Antibody designs against a Streptomyces phosphopantetheine-binding protein

The target is the phosphopantetheine-binding protein of Streptomyces sp. MUSC 14: MNWDKRFEELLREYLPFLGADVPLEDDTDLRVSGLDSLGAVELLGSLEGAYGIHFVDDVLTLDTFATPAALWQTMTRLQQKKAA

The starting antibody Fv, numbered sequentially along its heavy (HC) and light (LC) chains: VH: EVQLAESGGGLVQPGGSLRLSCAASGFTLNSYSSHWVRQVTGNGLEWVSTISRGGIIFYSDSVKGRFTVSRENAKNALFLQINGLRAGDTAVYYCARGLGPSSSGMELWGRGTLVTVSS VL: DIQMTQSPSSLSASLGDRVTITCRASQTNTFPLNWYQQKPGKAPKLLIYGASRLQIGVPSRFSGSGSGTDFTLTISSLQPEDFATYYCQQQGLFIPDTFGQGTRLEIK

Predicted structure:
Amino acid sequence: MNWDKRFEELLREYLPFLGADVPLEDDTDLRVSGLDSLGAVELLGSLEGAYGIHFVDDVLTLDTFATPAALWQTMTRLQQKKAA
Amino acid sequence: EVQLAESGGGLVQPGGSLRLSCAASGFTLNSYSSHWVRQVTGNGLEWVSTISRGGIIFYSDSVKGRFTVSRENAKNALFLQINGLRAGDTAVYYCARGLGPSSSGMELWGRGTLVTVSS
Amino acid sequence: DIQMTQSPSSLSASLGDRVTITCRASQTNTFPLNWYQQKPGKAPKLLIYGASRLQIGVPSRFSGSGSGTDFTLTISSLQPEDFATYYCQQQGLFIPDTFGQGTRLEIK
């Protein structure tokens, strides 16, 4: 999955256990990489600001925050709905 | 010297209020998450509240509606307004700082301030 | 709400023993998990964060492991200064922070 550089920079800020030289993969486990409840809330705010989207309640699930691919797919859907 | 120092504890009657303070030195408080944790004497730790680096606030269900966290960046201080106090709120109250700017593990703790609710 | 149950609630062990303390979550959304040490009259001290990562300044005889609902703290060779109460804490997504009830470690 090809997310942009800004998504990766924002996400890595909340993954303190993922080394800077370790690639962010589609299936990287975000919680094992250090994403916790506080980090997730701040990440949401940063993504909403950067991409002009709003995370509605039904996308705020454990699956959405499991991997970078899952989070990016959710963001893409939210951006498409806004554009429509 | 990196420190947190709590103050404002004391003896209060049921239904009373206190304002707890936590002064930070050696670092900028709003660069980290900040937490309140309490401990009944001889018992375990209970998370009370968290304020994120960005100012988002969470409360435990046991204190929602009675406790209010605030952070005053100019004073480099965290506050906990505790209202409607009950016997079950008797505890040592700690403030704590998160581990690094992007993690909430509680690395730095103050010494605590005792709140006693007389019955 | 998530319940974090520590086992045992207390134990006594001899110097040099290998000690294992467990923390069991009532649900699987309990990661990251942290471990704290608290000595009488003192504030808690962070030992382990992210289930297995050793905090700076903590002796290497301490280690953490686990995933899902089952987590362990291990002291490989018990020292006199390890007399303390140990707490686990979960910081899982979309749930309140929760501490385990504590495990009191006494040295024979």

All structures and binding outcomes here are computed predictions, with no experimental measurements behind them.

Problem: In CDR-L1, LC Thr30 has no steady contact, while LC Phe31 rests against target Arg31 and Val32. What do LC Thr30Phe and Phe31Trp do?

Solution: Predicted binding is improved, and both are kept. LC Phe30 reaches target Leu62, and LC Trp31 spreads across target Arg31, Leu35, Asp36, Ser37, Ala40, Leu62 and Phe65. The larger side chains probably bury more surface.

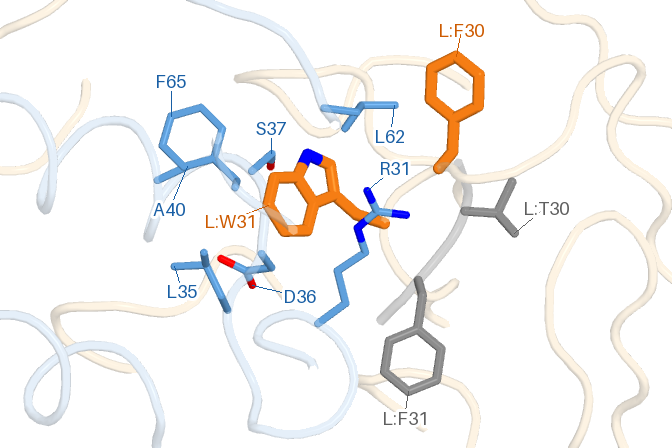
LC Thr30Phe and Phe31Trp, old side chains gray and new ones orange, with target residues including Arg31, Leu62 and Phe65 in blue. Dashes in these pictures mark polar contacts in a single prediction; a bond that most other predictions lack is treated as absent in the text.

Problem: HC Gly54 in CDR-H2 hydrogen-bonds through its backbone to target Glu42. How does HC Gly54Leu compare with the best design so far?

Solution: It brings a predicted gain and is carried forward. Leucine keeps the bond and lies against target Glu42, while HC Arg53 gains a salt bridge to target Glu13. Having a side chain here may steady the loop.

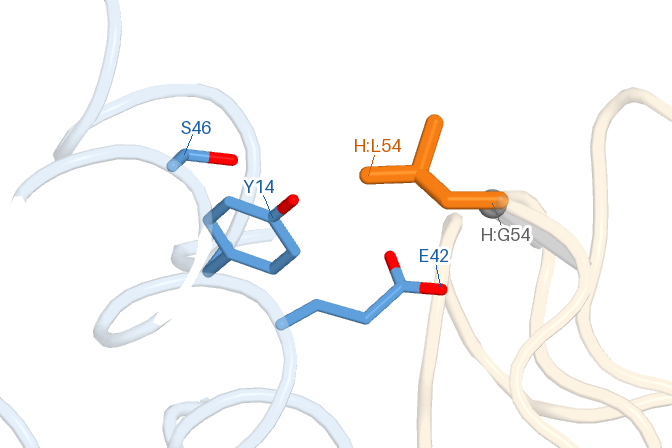
HC Gly54Leu near target Tyr14, Glu42 and Ser46, with the old binder laid onto the new pose.

Problem: HC Ser52, Arg53 and Leu54 all bond to target Glu42, the arginine also to target Glu13 and Tyr14, and LC Phe30 now grazes target Leu62. What follows from HC Ser52Gly, Arg53Lys and Leu54Asn with LC Phe30Lys?

Solution: This is a poorer predicted binder and is set aside. HC Asn54 bonds to target Tyr14, but the serine's hydrogen bond and the arginine's salt bridges disappear, which likely outweighs that addition.

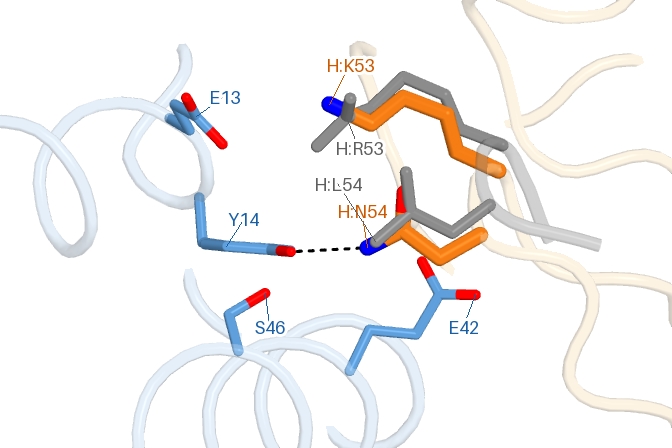
HC Leu54Asn and Arg53Lys with target Glu13, Tyr14 and Glu42.

Problem: HC Ser52 touches target Leu38 and, like HC Leu54, bonds to target Glu42. How do HC Ser52Tyr and Leu54Asn fare?

Solution: The predicted loss is large, so neither stays. Tyrosine meets target Leu38 and Val41 without bonding to Glu42, and the backbone bond from HC position 54 goes too. The ring may be too bulky for the loop to sit close.

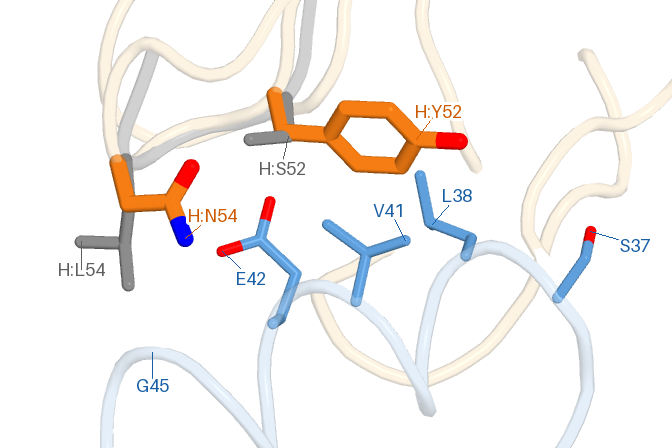
HC Ser52Tyr and Leu54Asn near target Leu38, Val41 and Glu42, with the old binder laid onto the new pose.

Problem: HC Ser102 in CDR-H3 bonds to target Gly39 and Glu42, and HC Thr50 touches target Leu38. HC Gly55 and LC Asp97 skim target Glu42 and Ser37, respectively. What about HC Thr50Ile, Gly55Leu and Ser102Tyr with LC Asp97Ser?

Solution: Predicted binding is reduced, and the set is dropped. HC Ile50 still touches target Leu38, while HC Leu55 and LC Ser97 make no lasting contact. HC Tyr102 lies against target Glu13 and Tyr14, giving up the serine's bonds, a plausible cost.

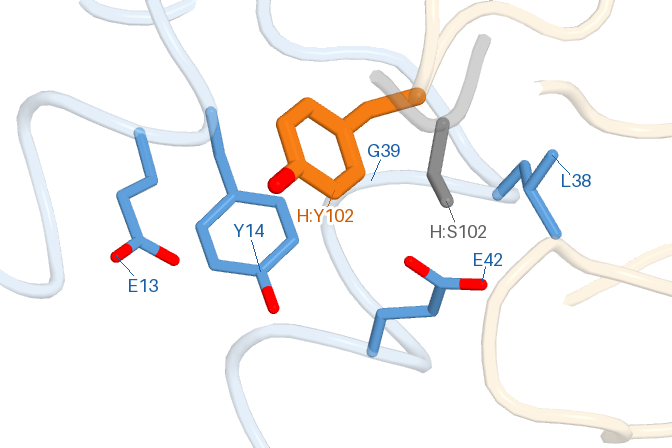
HC Ser102Tyr with target Glu13, Tyr14, Gly39 and Glu42.

Problem: HC Ser102 holds target Gly39 and Glu42, while LC Phe94 in CDR-L3 covers target Ala40, Val41, Leu44, Leu60 and Phe65. What comes of HC Ser102Glu with LC Phe94Thr?

Solution: The pair is predicted to impair binding greatly and is discarded. Glutamate touches only target Tyr14, and threonine only target Val41. Lost hydrogen bonds, reduced hydrophobic cover and an acid near the target's glutamates could all contribute.

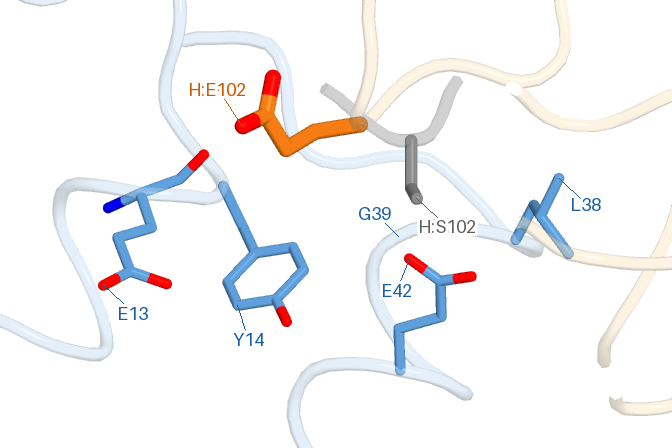
HC Ser102Glu with target Glu13, Tyr14 and Glu42.

Problem: In the CDR3 loops, HC Gly100 has no steady contact, HC Gly105 brushes target Asp36, LC Gly92 brushes target Ser37, and LC Leu93 leans on target Leu62. What do HC Gly100Pro and Gly105Val with LC Gly92Asp and Leu93Ile do?

Solution: They give a better predicted binder, now the best design so far. LC Ile93 meets target Phe65, and the unchanged HC Pro101 gains target Tyr14. The other new residues hardly touch the target, so replacing glycines may help by stiffening the loops.

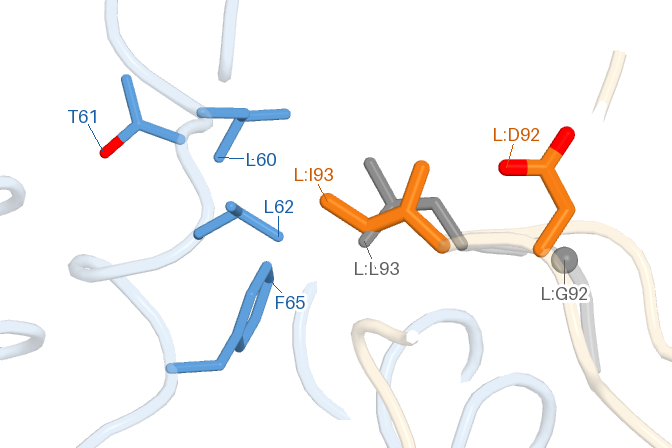
LC Leu93Ile and Gly92Asp with target Leu62 and Phe65.

Problem: HC Ser52 bonds to target Glu42, HC Pro101 touches target Tyr14, LC Phe94 covers the hydrophobic patch, and LC Ile95 grazes target Ser37. How do HC Ser52Tyr and Pro101Val with LC Phe94Met and Ile95Phe fare?

Solution: Predicted binding is sharply reduced, and none is kept. Valine preserves the contact with target Tyr14, and LC Phe95 adds little. Tyrosine again forfeits the bond to target Glu42 and methionine retains only target Val41, the likelier causes.

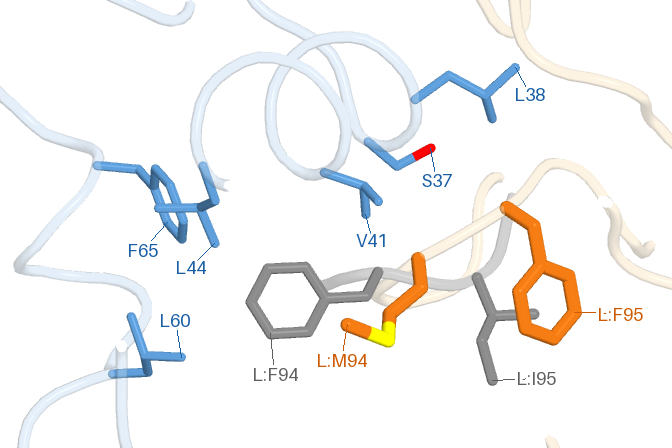
LC Phe94Met and Ile95Phe with target Val41, Leu44, Leu60 and Phe65.

Problem: HC Asn30 in CDR-H1 has no lasting contact with the target. What does HC Asn30Ser do?

Solution: Predicted binding is essentially unchanged, so asparagine stays. Serine does not engage the target either, which probably explains the indifference.

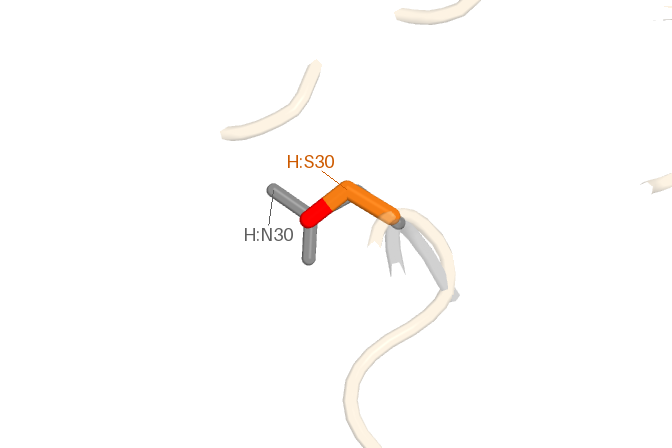
HC Asn30Ser, with no target residue close enough to draw.

Problem: HC Ser52, Arg53 and Leu54 grip target Glu42, and HC Pro101 rests on target Tyr14. What follows from HC Ser52Asn, Arg53Lys, Leu54Gly and Pro101Ala?

Solution: A large predicted loss rules the set out. Asparagine and glycine still bond to target Glu42, but lysine forms no salt bridge and alanine only skims target Glu13 and Tyr14. Hydrogen bonds alone seem insufficient without the packing and charge pairing.

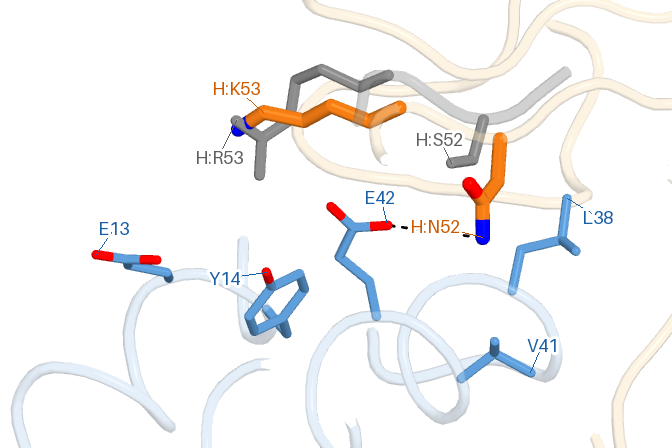
HC Arg53Lys and Ser52Asn with target Glu13, Tyr14 and Glu42.

Problem: HC Leu54 contacts target Glu42, and HC Ser103 bonds to target Asp36. LC Arg53 in CDR-L2 engages target Phe17 and the Val32 backbone, while LC Asp92 brushes target Ser37. What about HC Leu54Val and Ser103Leu with LC Arg53Tyr and Asp92Asn?

Solution: This much poorer predicted binder is dropped. Valine, leucine and tyrosine all lie against the target, but each loses its predecessor's hydrogen bond, and LC Asn92 remains marginal. Packing apparently cannot replace those polar links.

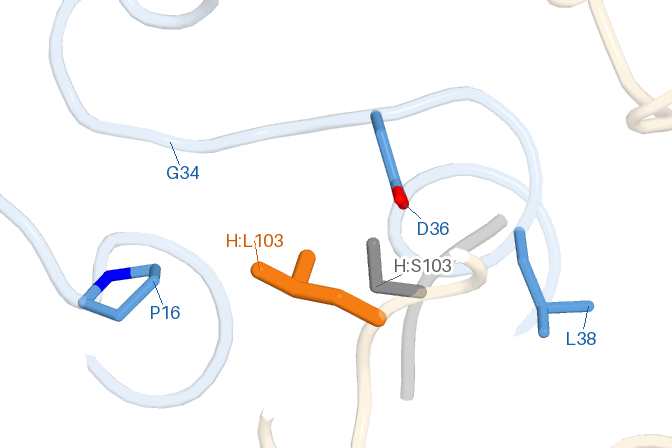
HC Ser103Leu with target Pro16 and Asp36.

Problem: LC Asp97 in CDR-L3 now has no steady target contact. How does LC Asp97Val fare?

Solution: Predicted binding stays about level, and the substitution is not adopted. Valine makes no contact either, suggesting that this charge matters little to the interface.

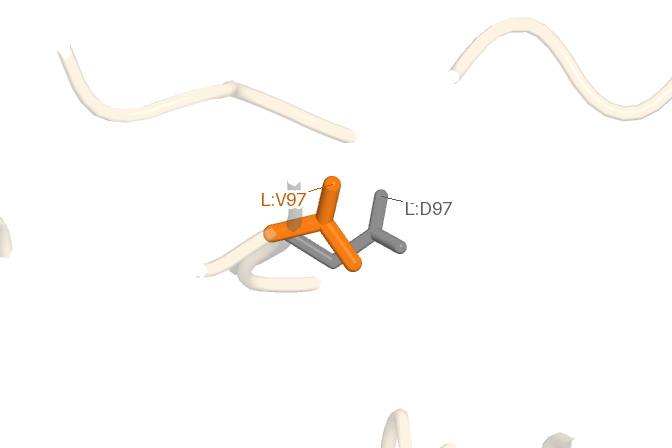
LC Asp97Val, with no target residue close enough to draw.

Problem: HC Asn30, LC Ala51 in CDR-L2 and LC Asp97 lack steady contacts, and LC Ile95 grazes target Ser37. What comes of HC Asn30Ser with LC Ala51Thr, Ile95Asn and Asp97Val?

Solution: Together they are predicted to improve binding, and all are carried forward. None of the new residues holds the target. LC Asp92 gains a backbone bond to target Ser37 and LC Ile93 reaches target Val41, while LC Phe94 leaves target Val41 and Leu44. CDR-L3 may have resettled, but the contacts do not clearly explain the gain.

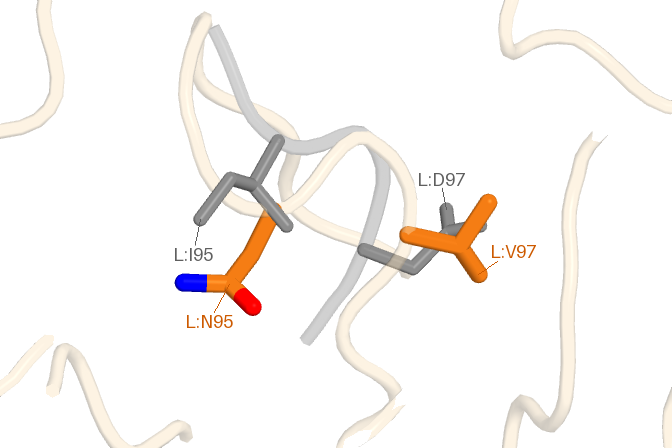
LC Ile95Asn and Asp97Val, with no target residue close enough to draw.

Problem: HC Ser102 bonds to target Gly39 and Glu42, and HC Ser103 to target Asp36. LC Ile93 touches target Ser37 and Val41, and LC Phe94 skims target Asp57. What do HC Ser102Ile and Ser103Arg with LC Ile93Arg and Phe94Tyr do?

Solution: Predicted binding is greatly reduced, and the best design so far stands. HC Arg103 pairs with target Glu42, LC Arg93 with target Asp57, HC Ile102 meets target Phe17, and LC Tyr94 has no steady partner. The new salt bridges apparently cannot make up for the serines' close fit.

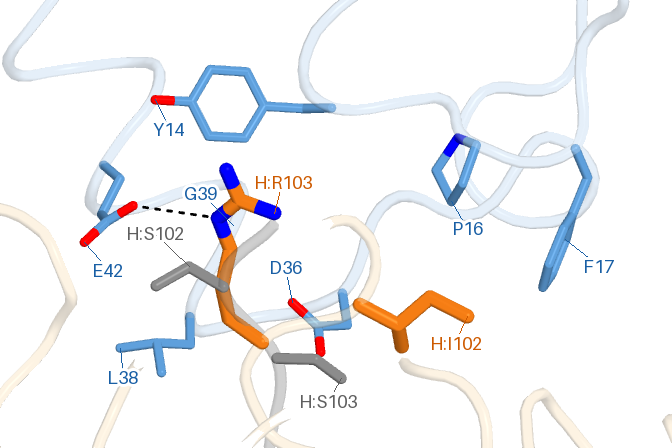
HC Ser103Arg and Ser102Ile with target Phe17, Asp36 and Glu42.

Problem: HC Ser33 in CDR-H1 lightly touches target Leu38. What follows from HC Ser33Asp?

Solution: It causes a large predicted loss and is discarded. Aspartate presses on target Leu38 but brings its negative charge close to target Glu42. Repulsion is the likely cause, and HC Thr50 and Ser52 also lose their hold on target Leu38.

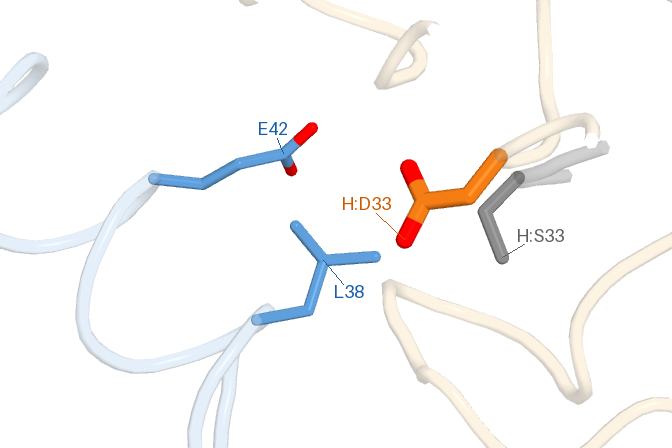
HC Ser33Asp with target Leu38 and Glu42.

Problem: HC Leu54 lies against target Glu42 and bonds to it through the backbone. What does HC Leu54Asn do alone?

Solution: Predicted binding is about the same, so leucine remains. Asparagine keeps those contacts and adds hydrogen bonds to target Tyr14 and Glu42, perhaps offset by the cost of shedding water. The earlier losses involving it probably arose from the accompanying substitutions.

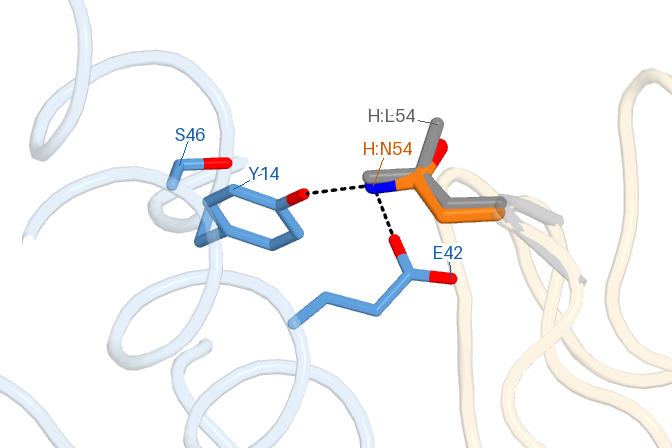
HC Leu54Asn with target Tyr14, Glu42 and Ser46.

Problem: HC Arg53 forms salt bridges with target Glu13 and Glu42 and bonds to target Tyr14, while HC Leu54 contacts target Glu42. How do HC Arg53Ile and Leu54Phe fare?

Solution: They are predicted to impair binding and are not kept. Phenylalanine reproduces leucine's contacts, but isoleucine retains only the backbone bond to target Glu42. The missing arginine side chain is the likelier cause.

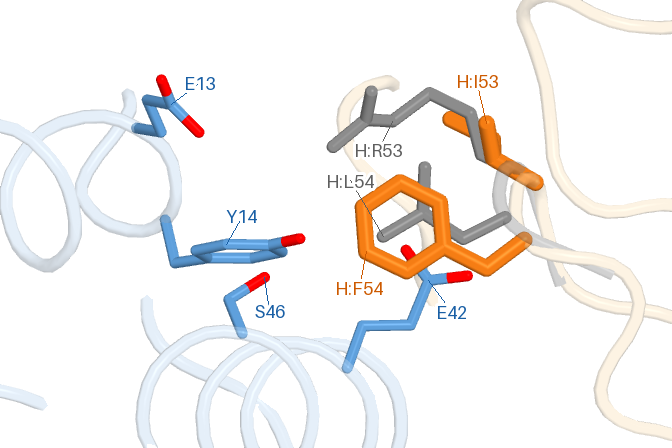
HC Leu54Phe and Arg53Ile with target Glu13, Tyr14 and Glu42.

The best design overall is a far better predicted binder than the start. It carries HC Asn30Ser, Gly54Leu, Gly100Pro and Gly105Val, with LC Thr30Phe, Phe31Trp, Ala51Thr, Gly92Asp, Leu93Ile, Ile95Asn and Asp97Val.

Its sequence: VH: EVQLAESGGGLVQPGGSLRLSCAASGFTLSSYSSHWVRQVTGNGLEWVSTISRLGIIFYSDSVKGRFTVSRENAKNALFLQINGLRAGDTAVYYCARGLPPSSSVMELWGRGTLVTVSS VL: DIQMTQSPSSLSASLGDRVTITCRASQTNFWPLNWYQQKPGKAPKLLIYGTSRLQIGVPSRFSGSGSGTDFTLTISSLQPEDFATYYCQQQDIFNPVTFGQGTRLEIK

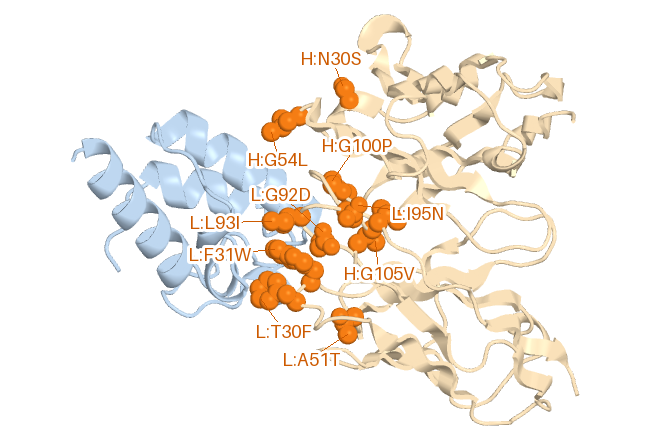
The final complex, target pale blue and binder pale orange, with side chains that differ from the start as orange spheres.

The predictions favor a close polar grip on target Glu42 and Asp36. That means small hydrogen-bonding serines at HC 52, 102 and 103, and arginine at HC 53 to bridge target Glu13 and Glu42, although these were only ever replaced alongside other substitutions. HC 54 does better with leucine than glycine, and asparagine serves about equally.

Around that grip, they favor nonpolar cover: HC Ile56 and Phe58 over target Val41, HC Pro101 on target Tyr14, and large aromatics at LC 30 and 31 across target Arg31, Leu62 and Phe65. LC Gln91 and the LC Asp92 backbone add hydrogen bonds to target Ser37.

They disfavor negative charge near target Glu42, most clearly at HC 33, along with bulky replacements for the bonding serines and lysine or isoleucine at HC 53.